# Design review: a minibinder against a peptide/nickel transport ATP-binding protein

The target was the peptide/nickel transport system ATP-binding protein from Pseudobutyrivibrio, or possibly one domain of it.

Target sequence: MEPFITVENICKTFSRNDKQNTEVLKGISFQVNQGECLGIVGESGSGKSTLARIMLGLIPATDGKIIINGKEQKGIRLGSQMVFQNPNESFNPRKTIGYGVGEGLKNKGVPQDKIDEKIDYLFDMCGLQRELKNKYPHQISGGQCQRAAIARALAMNPDILICDEATSALDATVQKQVIELLQELRRKQNITIIFISHNMALVEMFCDRAILIENGTTKRTFGPT

Starting minibinder, 63 residues: MRKSDSGFFIKISEEEAKYLAKQVEPFIDIYLDGNSVYFELESGTSFVYHSKEAEEFYNKYLR

The two are predicted to dock like this:
């Protein structure tokens, strides 16, 4: 099977005037198959979030490259969507949740009645009551907001979903529900998931395999292949 | 077209803003509003670079 994502010798050094440079990533390499869920595990400060931002095209690597579906990534890739740790910052507080979830479809010129249908479908898929689409972010729970953020990402029909500590701000019951949602989406939509977490137990339960990152290096790989 | 209060806001550093300024194609709008430069994706996700020098940044890298 050809790898869908190849991460090749990714290094990142942050420069500071009058101070020693900080090497956060020291040659990270791995491959991911299409539809696979790869866990990236590490302690706070290991470089996990820096790697995520490089994979999203938000910050350049100092060295190395990322190849996705045979094409070298040179910046933001619209087929890659991120689910962030803090769900309360996922939406414009002056707009409804439904507006936020449907915004990408509106920008693509999709007629509003089709957007409304898609929002209802996405809310059902993400375990959200449909009336929540008319609520503002401050009127719903953090767990509801995180599921809505997942719905927003899915509205763009991504082939890669990067989840950077996407469950860590949620209580254990809600974490399990979000993980079950992600597992179902992976299988139904053939979405490749990069699941970044410090929680090894969640990674072992959810991901097909994982890599451990310590001090900017790949320490170990887990899982069946 | 300005889209100042909609979408998904992600705060970015000056280094990130310079990198995004080189990537014109993925953005549906890039604009200055007060002390902030916004980079808006089709998804509605917006990156924001906030700085007192935002106008100078915009003129230098984005014109």
């Amino acid at each position: 099977m050809e790898p869908f994502i190849t991460v090749e010798n990714i290094c990142k050094t942050f420069s500071r005037n009058d101070k020693q440079n900080t090497e956060v990533l020291k040659g990270i390499s791995f491959q991911v198959n299409q539809g696979e869920c790869l866990g990236i595990v590490g302690e706070s400060g290991s470089g996990k979030s820096t790697l995520a931002r490089i994979m999203l095209g938000l910050i350049p690597a100092t060295d190395g490259k990322i190849i996705i579906n045979g094409k070298e990534q040179k910046g933001i890739r619209l087929g890659s969507q991120m689910v962030f740790q803090n769900p309360n910052e996922s939406f414009n507080p002056r707009k409804t949740i439904g507006y936020g979830v449907g915004e990408g479809l509106k920008n693509k010129g999709v007629p509003q009645d089709k957007i409304d249908e898609k929002i209802d479908y996405l809310f059902d898929m993400c375990g959200l009551q449909r009336e929540l689409k008319n609520k503002y972010p401050h009127q719903i729970s953090g767990g509801q907001c995180q599921r809505a953020a997942i719905a927003r990402a899915l509205a763009m029909n991504p082939d890669i979903l990067i989840c950077d500590e996407a469950t860590s701000a949620l209580d254990a019951t809600v974490q399990k529900q979000v993980i079950e949602l992600l597992q179902e989406l992976r299988r139904k939509q053939n979405i490749t998931i990069i699941f970044i977490s410090h929680n090894m137990a969640l990674v072992e339960m959810f991901c097909d395999r994982a890599i451990l990152i310590e001090n900017g290096t790949t320490k170990r790989t887990f899982g069946p292949t | 077209m300005r889209k100042s209060d909609s979408g998904f806001f992600i705060k970015i550093s000056e280094e990130e803003a310079k990198y995004l300024a080189k990537q014109v194609e993925p953005f549906i709008d890039i604009y200055l509003d007060g002390n902030s430069v916004y980079f808006e994706l089709e998804s509605g996700t917006s990156f924001v670079y906030h700085s007192k020098e935002a106008e100078e940044f915009y003129n230098k890298y984005l014109r």

## The site

All structures and outcomes described here were computed, and none was measured in an experiment.

One side of the site was formed by two target loops, Gly57 to Pro60 and Lys74 to Ile76. They offered exposed backbone and the hydrophobic side chains of Leu58, Ile59 and Ile76, with Arg53 nearby. The binder's first helix lay against this patch, presenting Glu16, Tyr19, Leu20, Gln23 and Pro26.

On the other side, Phe8 in the binder's first strand met target Phe84, Ser90 and Arg152, while the loop before it reached target Asn92 and Arg94. Binder residues 42 to 45 contacted target Asn107, Lys108, Arg152 and Met156.

Each variant was made from the best design so far, called the baseline, and compared with it.

## The N-terminal loop and the end of the first helix

For the Gly7 to Glu variant, predicted binding to the target persisted about unchanged. Gly7, in the binder's N-terminal loop, had only grazed target Asn92, and the glutamate likewise only grazed target Pro93, against which binder Phe8 now also rested. The new carboxylate found no steady partner, which may explain the lack of effect. Gly7 was retained.

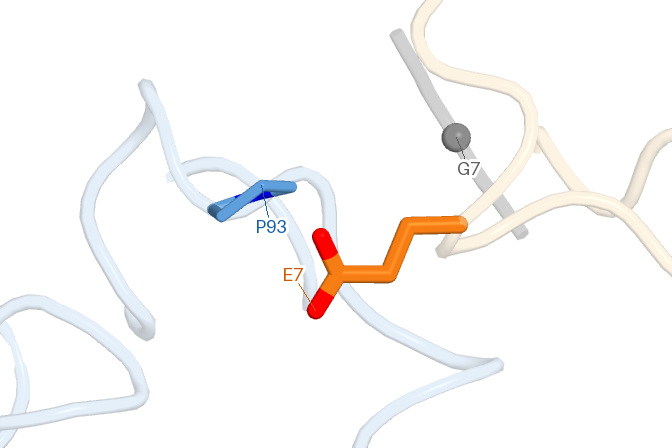
Gly7 to Glu near target Pro93, with the old binder laid onto the new pose, the old side chain in gray, the new one in orange and the target in blue. In every panel, a dashed line is a polar contact in that particular model; the discussion ignores those that don't recur across predictions.

For the variant combining Asp5 to Gln, Phe9 to Arg and Pro26 to Lys, the computed strength of binding grew. At the end of the binder's first helix, Pro26 had leaned on target Ile76, whereas Lys26 hydrogen-bonded to the backbone of target Lys74 and Ile76. A long, flexible hydrogen-bond donor suits the exposed carbonyls of a loop.

Gln5 gave up the aspartate's salt bridge to target Arg94 and its backbone hydrogen bond to target Asn92. Arg9 brushed target Glu89, where Phe9 had made no lasting contact. Elsewhere, binder Lys11 gained a backbone hydrogen bond to target Arg53, while binder Gln23, Phe27 and Thr45 lost contacts. Lys26 was a plausible contributor, but no variant isolated it. All three mutations entered the baseline.

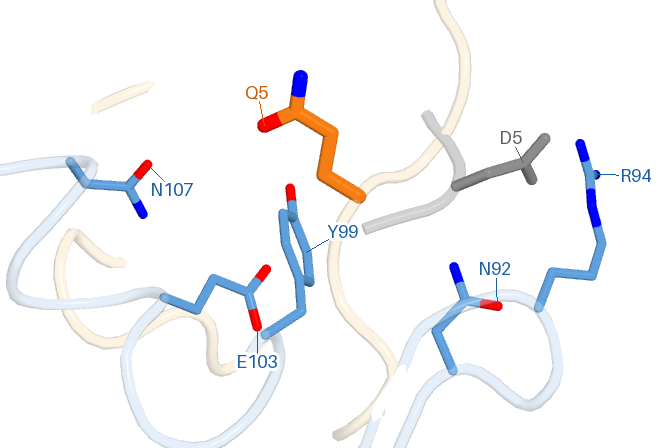
Asp5 to Gln, shown with target Asn92, Arg94, Tyr99, Glu103 and Asn107.

## The helix face over target Leu58 and Ile59

There was reason to expect that Glu16 to Met made binding to the target weaker. This helix glutamate had formed a salt bridge with target Arg53 while lying against Ile59. Methionine nestled against target Arg53, Leu58 and Ile59 but could not pair with the charge. The Lys11 hydrogen bond disappeared, and binder Leu41 and Phe47 came away from target Ile76, although binder Gln23, Phe27 and Thr45 recovered their earlier contacts. Nonpolar contact apparently did not repay the loss of the salt bridge, and Glu16 stayed.

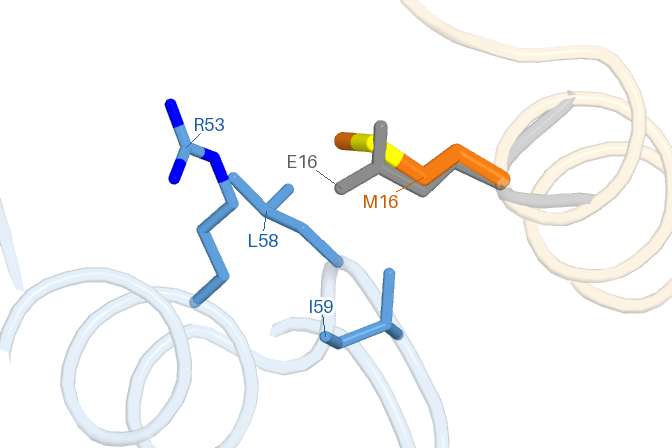
Glu16 to Met, shown with target Arg53, Leu58 and Ile59.

For the Tyr19 to Arg and Ser43 to Thr variant, predicted binding deteriorated sharply. In the baseline, Tyr19 had spread from the helix across target Gly57, Leu58, Ile59, Pro60 and Gly75, and the binder's loop residue Ser43 had touched target Met156. The variant could not be placed reliably, so its contacts were unknown. A flat ring suits a surface of glycine, proline and aliphatic side chains, and a charged arginine was probably a poor substitute, though Thr43 may have contributed. Neither mutation was kept.

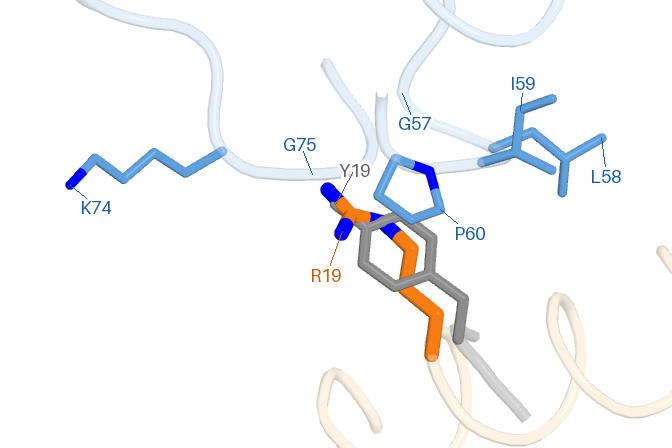
Tyr19 to Arg, shown with target Gly57, Leu58, Ile59, Pro60, Lys74 and Gly75.

For the variant with Gly7 to Arg, Tyr19 to Ile and Thr45 to Glu, the modelled strength of binding shrank greatly. Binder Gly7 had been loosely adjacent to target residues 89 to 92 and Glu103, and Thr45, in the fourth strand, to target Arg152. No trustworthy arrangement emerged to show whether Glu45 could pair with that arginine. Isoleucine is hydrophobic but lacks tyrosine's reach and flat face, which offered one explanation that could not be separated from the two new charges. The baseline stood.

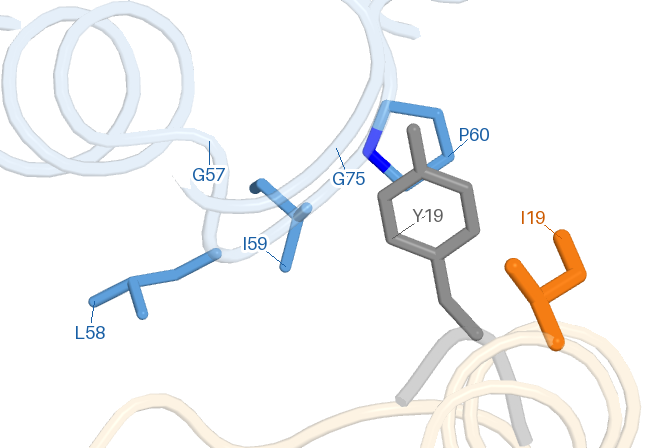
Tyr19 to Ile, shown with target Gly57, Leu58, Ile59, Pro60 and Gly75.

There was reason to expect that Tyr19 to Arg together with Lys26 to His made binding much weaker. These mutations removed both the ring covering the target's Gly57 to Pro60 loop and the lysine bonded to the backbone of target Lys74 and Ile76. The binder's position became uncertain, and the variant was set aside. Arg19 had now fared badly with two different partners, which pointed toward position 19 without isolating it.

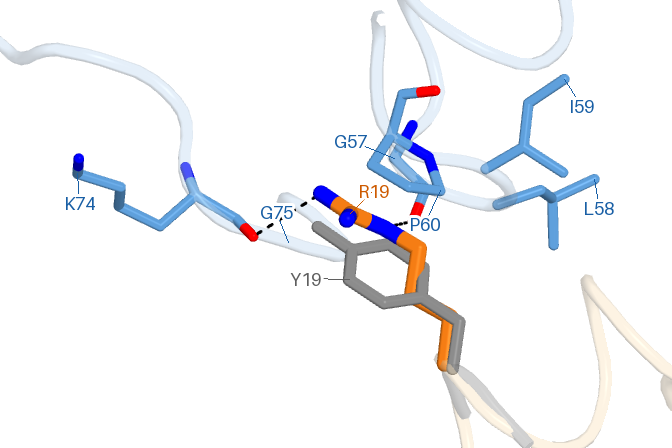
Tyr19 to Arg beside target residues Gly57 through Pro60, Lys74 and Gly75.

## The first strand and the neighbouring helix

For the Lys11 to Pro variant, predicted binding to the target improved. This first-strand position made a backbone hydrogen bond to target Arg53 both before and after, so the contacts did not explain the gain. Proline keeps the carbonyl that can accept such a bond and restricts the backbone, so it may have held the strand nearer its bound shape. Pro11 joined the baseline.

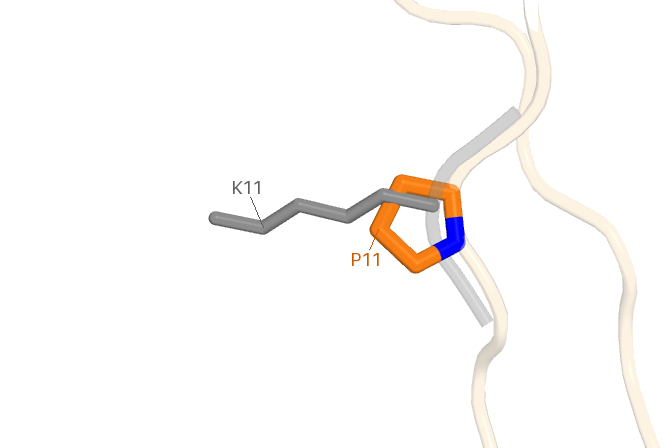
Lys11 to Pro, with no target residue close enough to be drawn.

For the variant with Glu16 to Ile, Tyr19 to Thr and Gly44 to Tyr, the expected strength of binding shrank steeply. Glu16 had supplied the salt bridge to target Arg53, and Tyr19 had by now added a hydrogen bond to the backbone of target Gly75. Both replacements were beta-branched, a shape that helices tend to disfavor. Binder Gly44 had sat near target Glu103, Asn107 and Arg152, where a tyrosine might have lacked room. Without a dependable model of the complex these remained possibilities, and nothing was carried forward.

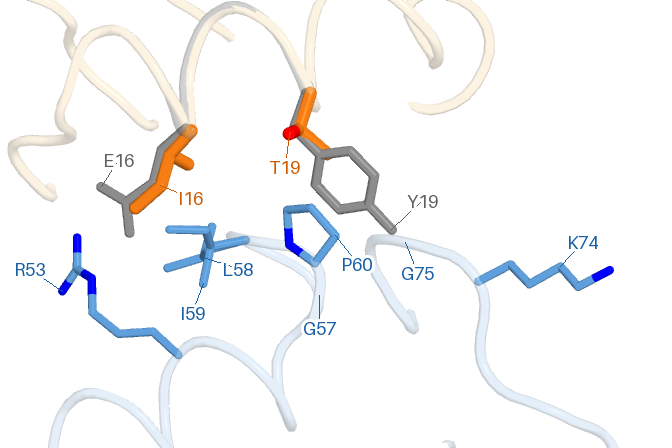
Tyr19 to Thr and Glu16 to Ile, with the variant laid onto the earlier design's pose beside target Arg53, Gly57 through Pro60, Lys74 and Gly75.

There was reason to expect that Phe8 to Val, Glu16 to Ala and Tyr19 to Asn together made binding weaker. Val8 still reached target Phe84, Ser90 and Arg152, but Ala16 touched only target Leu58, and the salt bridge was gone. Asn19 hydrogen-bonded to the backbone of target Gly57 and Leu58 and rested on Pro60, covering less surface than tyrosine. Those bonds may have made the setback milder than with the other replacements of Tyr19.

Among other shifts, binder Pro11 lost its bond to target Arg53, binder Ser43 gained one to target Arg152, and binder Glu40 approached the like charge of target Glu103. The baseline was unchanged.

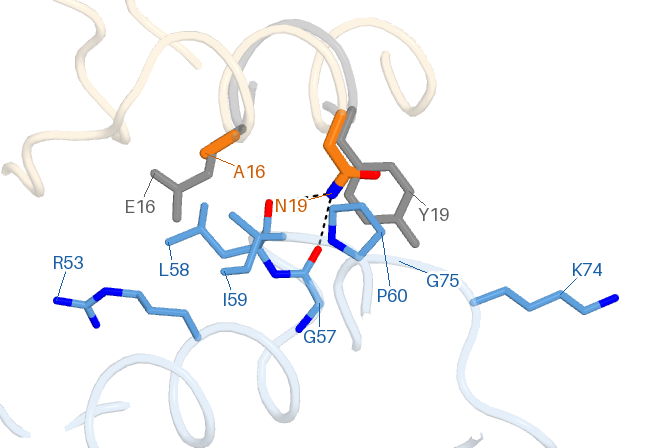
Tyr19 to Asn and Glu16 to Ala, shown with target Arg53, Gly57 through Pro60, Lys74 and Gly75.

For the variant with Ile12 to Leu, Glu15 to Asp and Glu42 to Trp, computed binding deteriorated. Binder Glu15 had formed a salt bridge with target Lys12 and lain against target Phe14 and Ile59. Aspartate kept none of this, presumably because it was one carbon too short. In the binder's loops, Leu12 lost a faint contact with target Arg53, and Trp42 merely reproduced the glutamate's contacts with target Asn107 and Lys108. Binder Phe8 also moved from target Phe84 and Ser90 toward Glu89 and Asn92. The cause could not be assigned to one mutation, and all three were dropped.

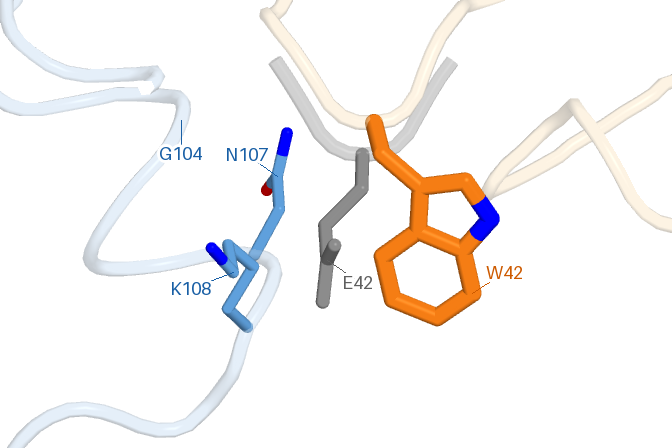
Glu42 to Trp, shown with target Gly104, Asn107 and Lys108.

For the Phe8 to Tyr and Glu16 to Phe variant, the predicted strength of binding fell by a wide margin. Phe8 had been seated among target Phe84, Ser90 and Arg152, where an added hydroxyl might have lacked space or a partner. Phenylalanine at position 16 removed the charge facing target Arg53, as had every other unfavorable replacement there. The variant found no convincing placement and was not adopted.

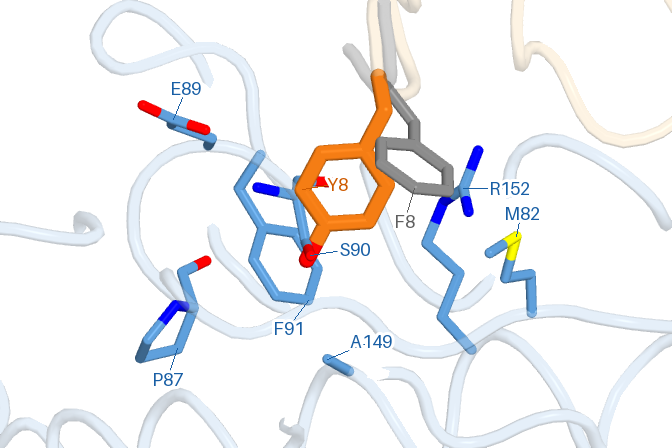
Phe8 to Tyr, with the variant laid onto the earlier design's pose among target Met82, Pro87, Glu89, Ser90, Phe91, Ala149 and Arg152.

## The rim of the interface and the residues behind it

There was reason to expect that Lys22 to Glu with Glu40 to Asp made binding stronger. Neither position, in the binder's first helix and third strand respectively, was in steady contact with the target before or after, so the contacts gave no explanation. An effect on the binder's fold or on longer-range electrostatics was conceivable. Both mutations entered the baseline.

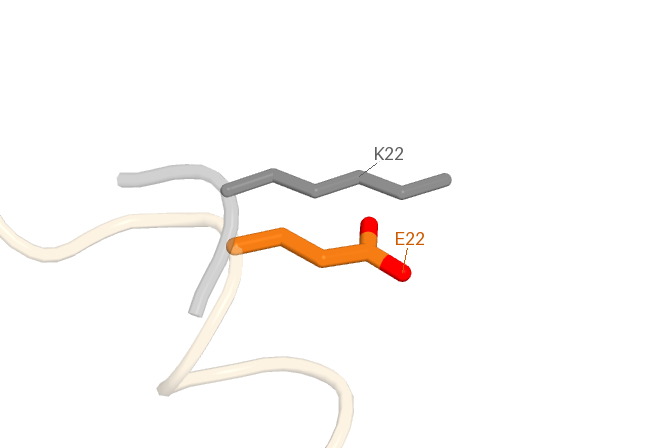
Lys22 to Glu, with no target residue near enough to be shown.

For the Ser46 to Ala variant, predicted binding deteriorated severely. Ser46, in the binder's fourth strand, had made no lasting contact with the target, yet without its hydroxyl the complex could no longer be modelled with confidence. The serine may have supported the binder's own structure next to Thr45 and Phe47, and it was retained.

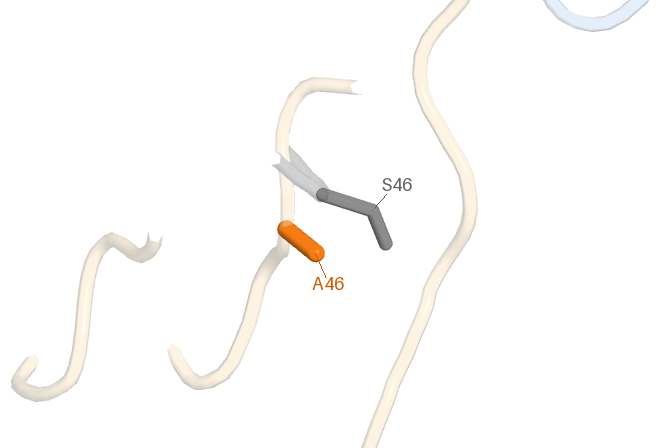
Ser46 to Ala, with no target residue close enough to be drawn.

For the Ser6 to Pro variant, the computed strength of binding shrank. The backbone of Ser6, in the N-terminal loop, had hydrogen-bonded to target Asn92, whereas Pro6 held no steady contact. Proline lacks an amide hydrogen and limits backbone angles, and either property could have broken the bond. Ser6 stayed.

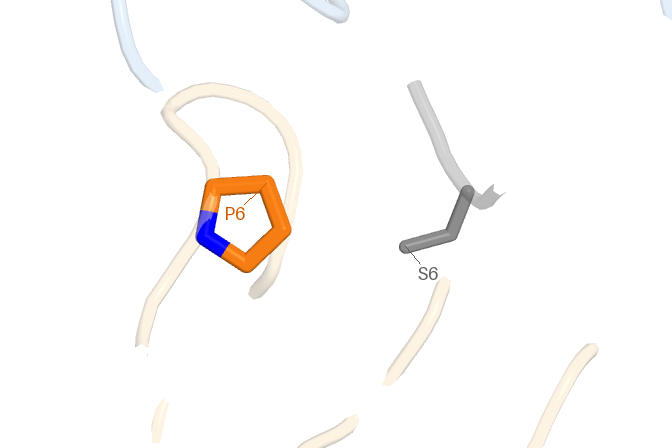
Ser6 to Pro, with the old binder laid onto the new pose and no target residue close enough to be drawn.

There was reason to expect that Val24 to Thr with Ser46 to Ala made binding far weaker. Neither the helix valine nor the strand serine had steadily engaged the target, and the variant had no reliable bound position. Ala46 alone had already produced a large loss, so the result showed only that Thr24 did not rescue it. Neither was kept.

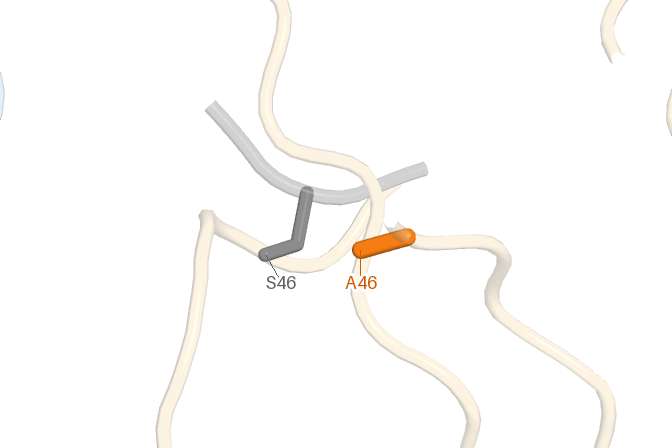
Ser46 to Ala, with the variant laid onto the earlier design's pose and no target residue near enough to be shown.

For the Phe27 to Asn variant, modelled binding deteriorated greatly. Phe27, in the loop after the binder's first helix, had only skimmed target Ile76, and asparagine made no steady contact. The changes spread further: binder Ile28 left target Asn107, binder Ile12 met target Leu58, and binder Phe8 slid from target Ser90 and Arg152 to Asn92 and Pro93. This suggested that the ring had helped hold the binding face in shape. Phe27 was retained.

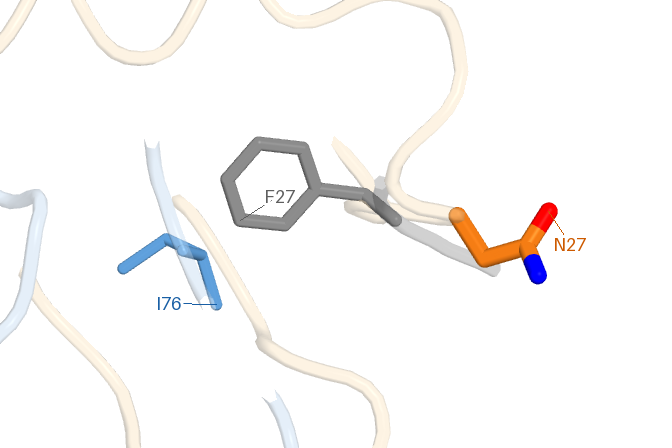
Phe27 to Asn, shown with target Ile76.

## The interface as a whole

The best design carried Asp5 to Gln, Phe9 to Arg, Lys11 to Pro, Lys22 to Glu, Pro26 to Lys and Glu40 to Asp. It was predicted to bind far better than the starting design, and its interface was modelled with confidence.

Final sequence: MRKSQSGFRIPISEEEAKYLAEQVEKFIDIYLDGNSVYFDLESGTSFVYHSKEAEEFYNKYLR

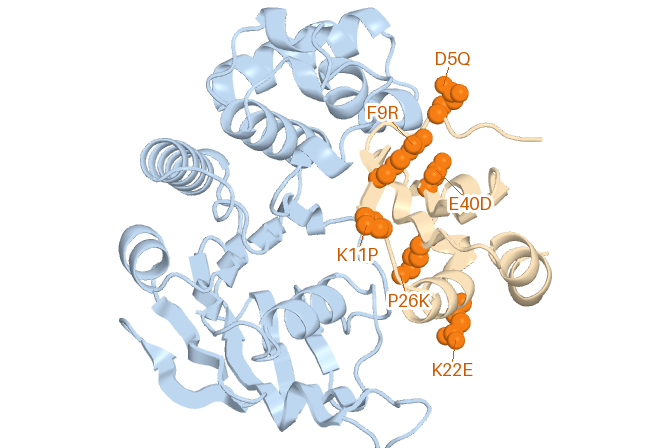
The whole final complex, with the target in pale blue, the binder in pale orange and the side chains that differ from the start as orange spheres.

Along the binder's helix, the predictions favored tyrosine at position 19 over the target's Gly57 to Pro60 loop and glutamate at position 16 opposite target Arg53. Binder Leu20, Leu41 and Phe47 gave hydrophobic cover to the target's Leu58 and Ile76 patch, while the long polar side chains of Gln23 and Lys26 bonded to exposed target backbone.

Across the site, the favored design placed the aromatic Phe8 against target Ser90, Phe91 and Arg152, and Ile10 against target Phe84. Much of the rest was backbone hydrogen bonding, from binder Ser6 and Gly7 to target Asn92, Arg9 to target Ser90, Glu42 to target Asn107 and Ser43 to target Gly104. Binder Gln5 and Thr45 added hydrogen bonds to target Lys95 and Arg152, respectively. Arg9 lay near the like charge of target Arg94, a possible liability that went untested.

The predictions argued against removing the charge at binder position 16, placing proline at position 6, or replacing Ser46 and Phe27 on the assumption that little target contact meant little importance. Replacing Tyr19 or Phe8 and shortening Glu15 were also disfavored, though only ever alongside other mutations. They favored keeping these residues, together with proline at position 11, where the backbone bond survived, and the pair of Glu22 and Asp40 outside the contact surface.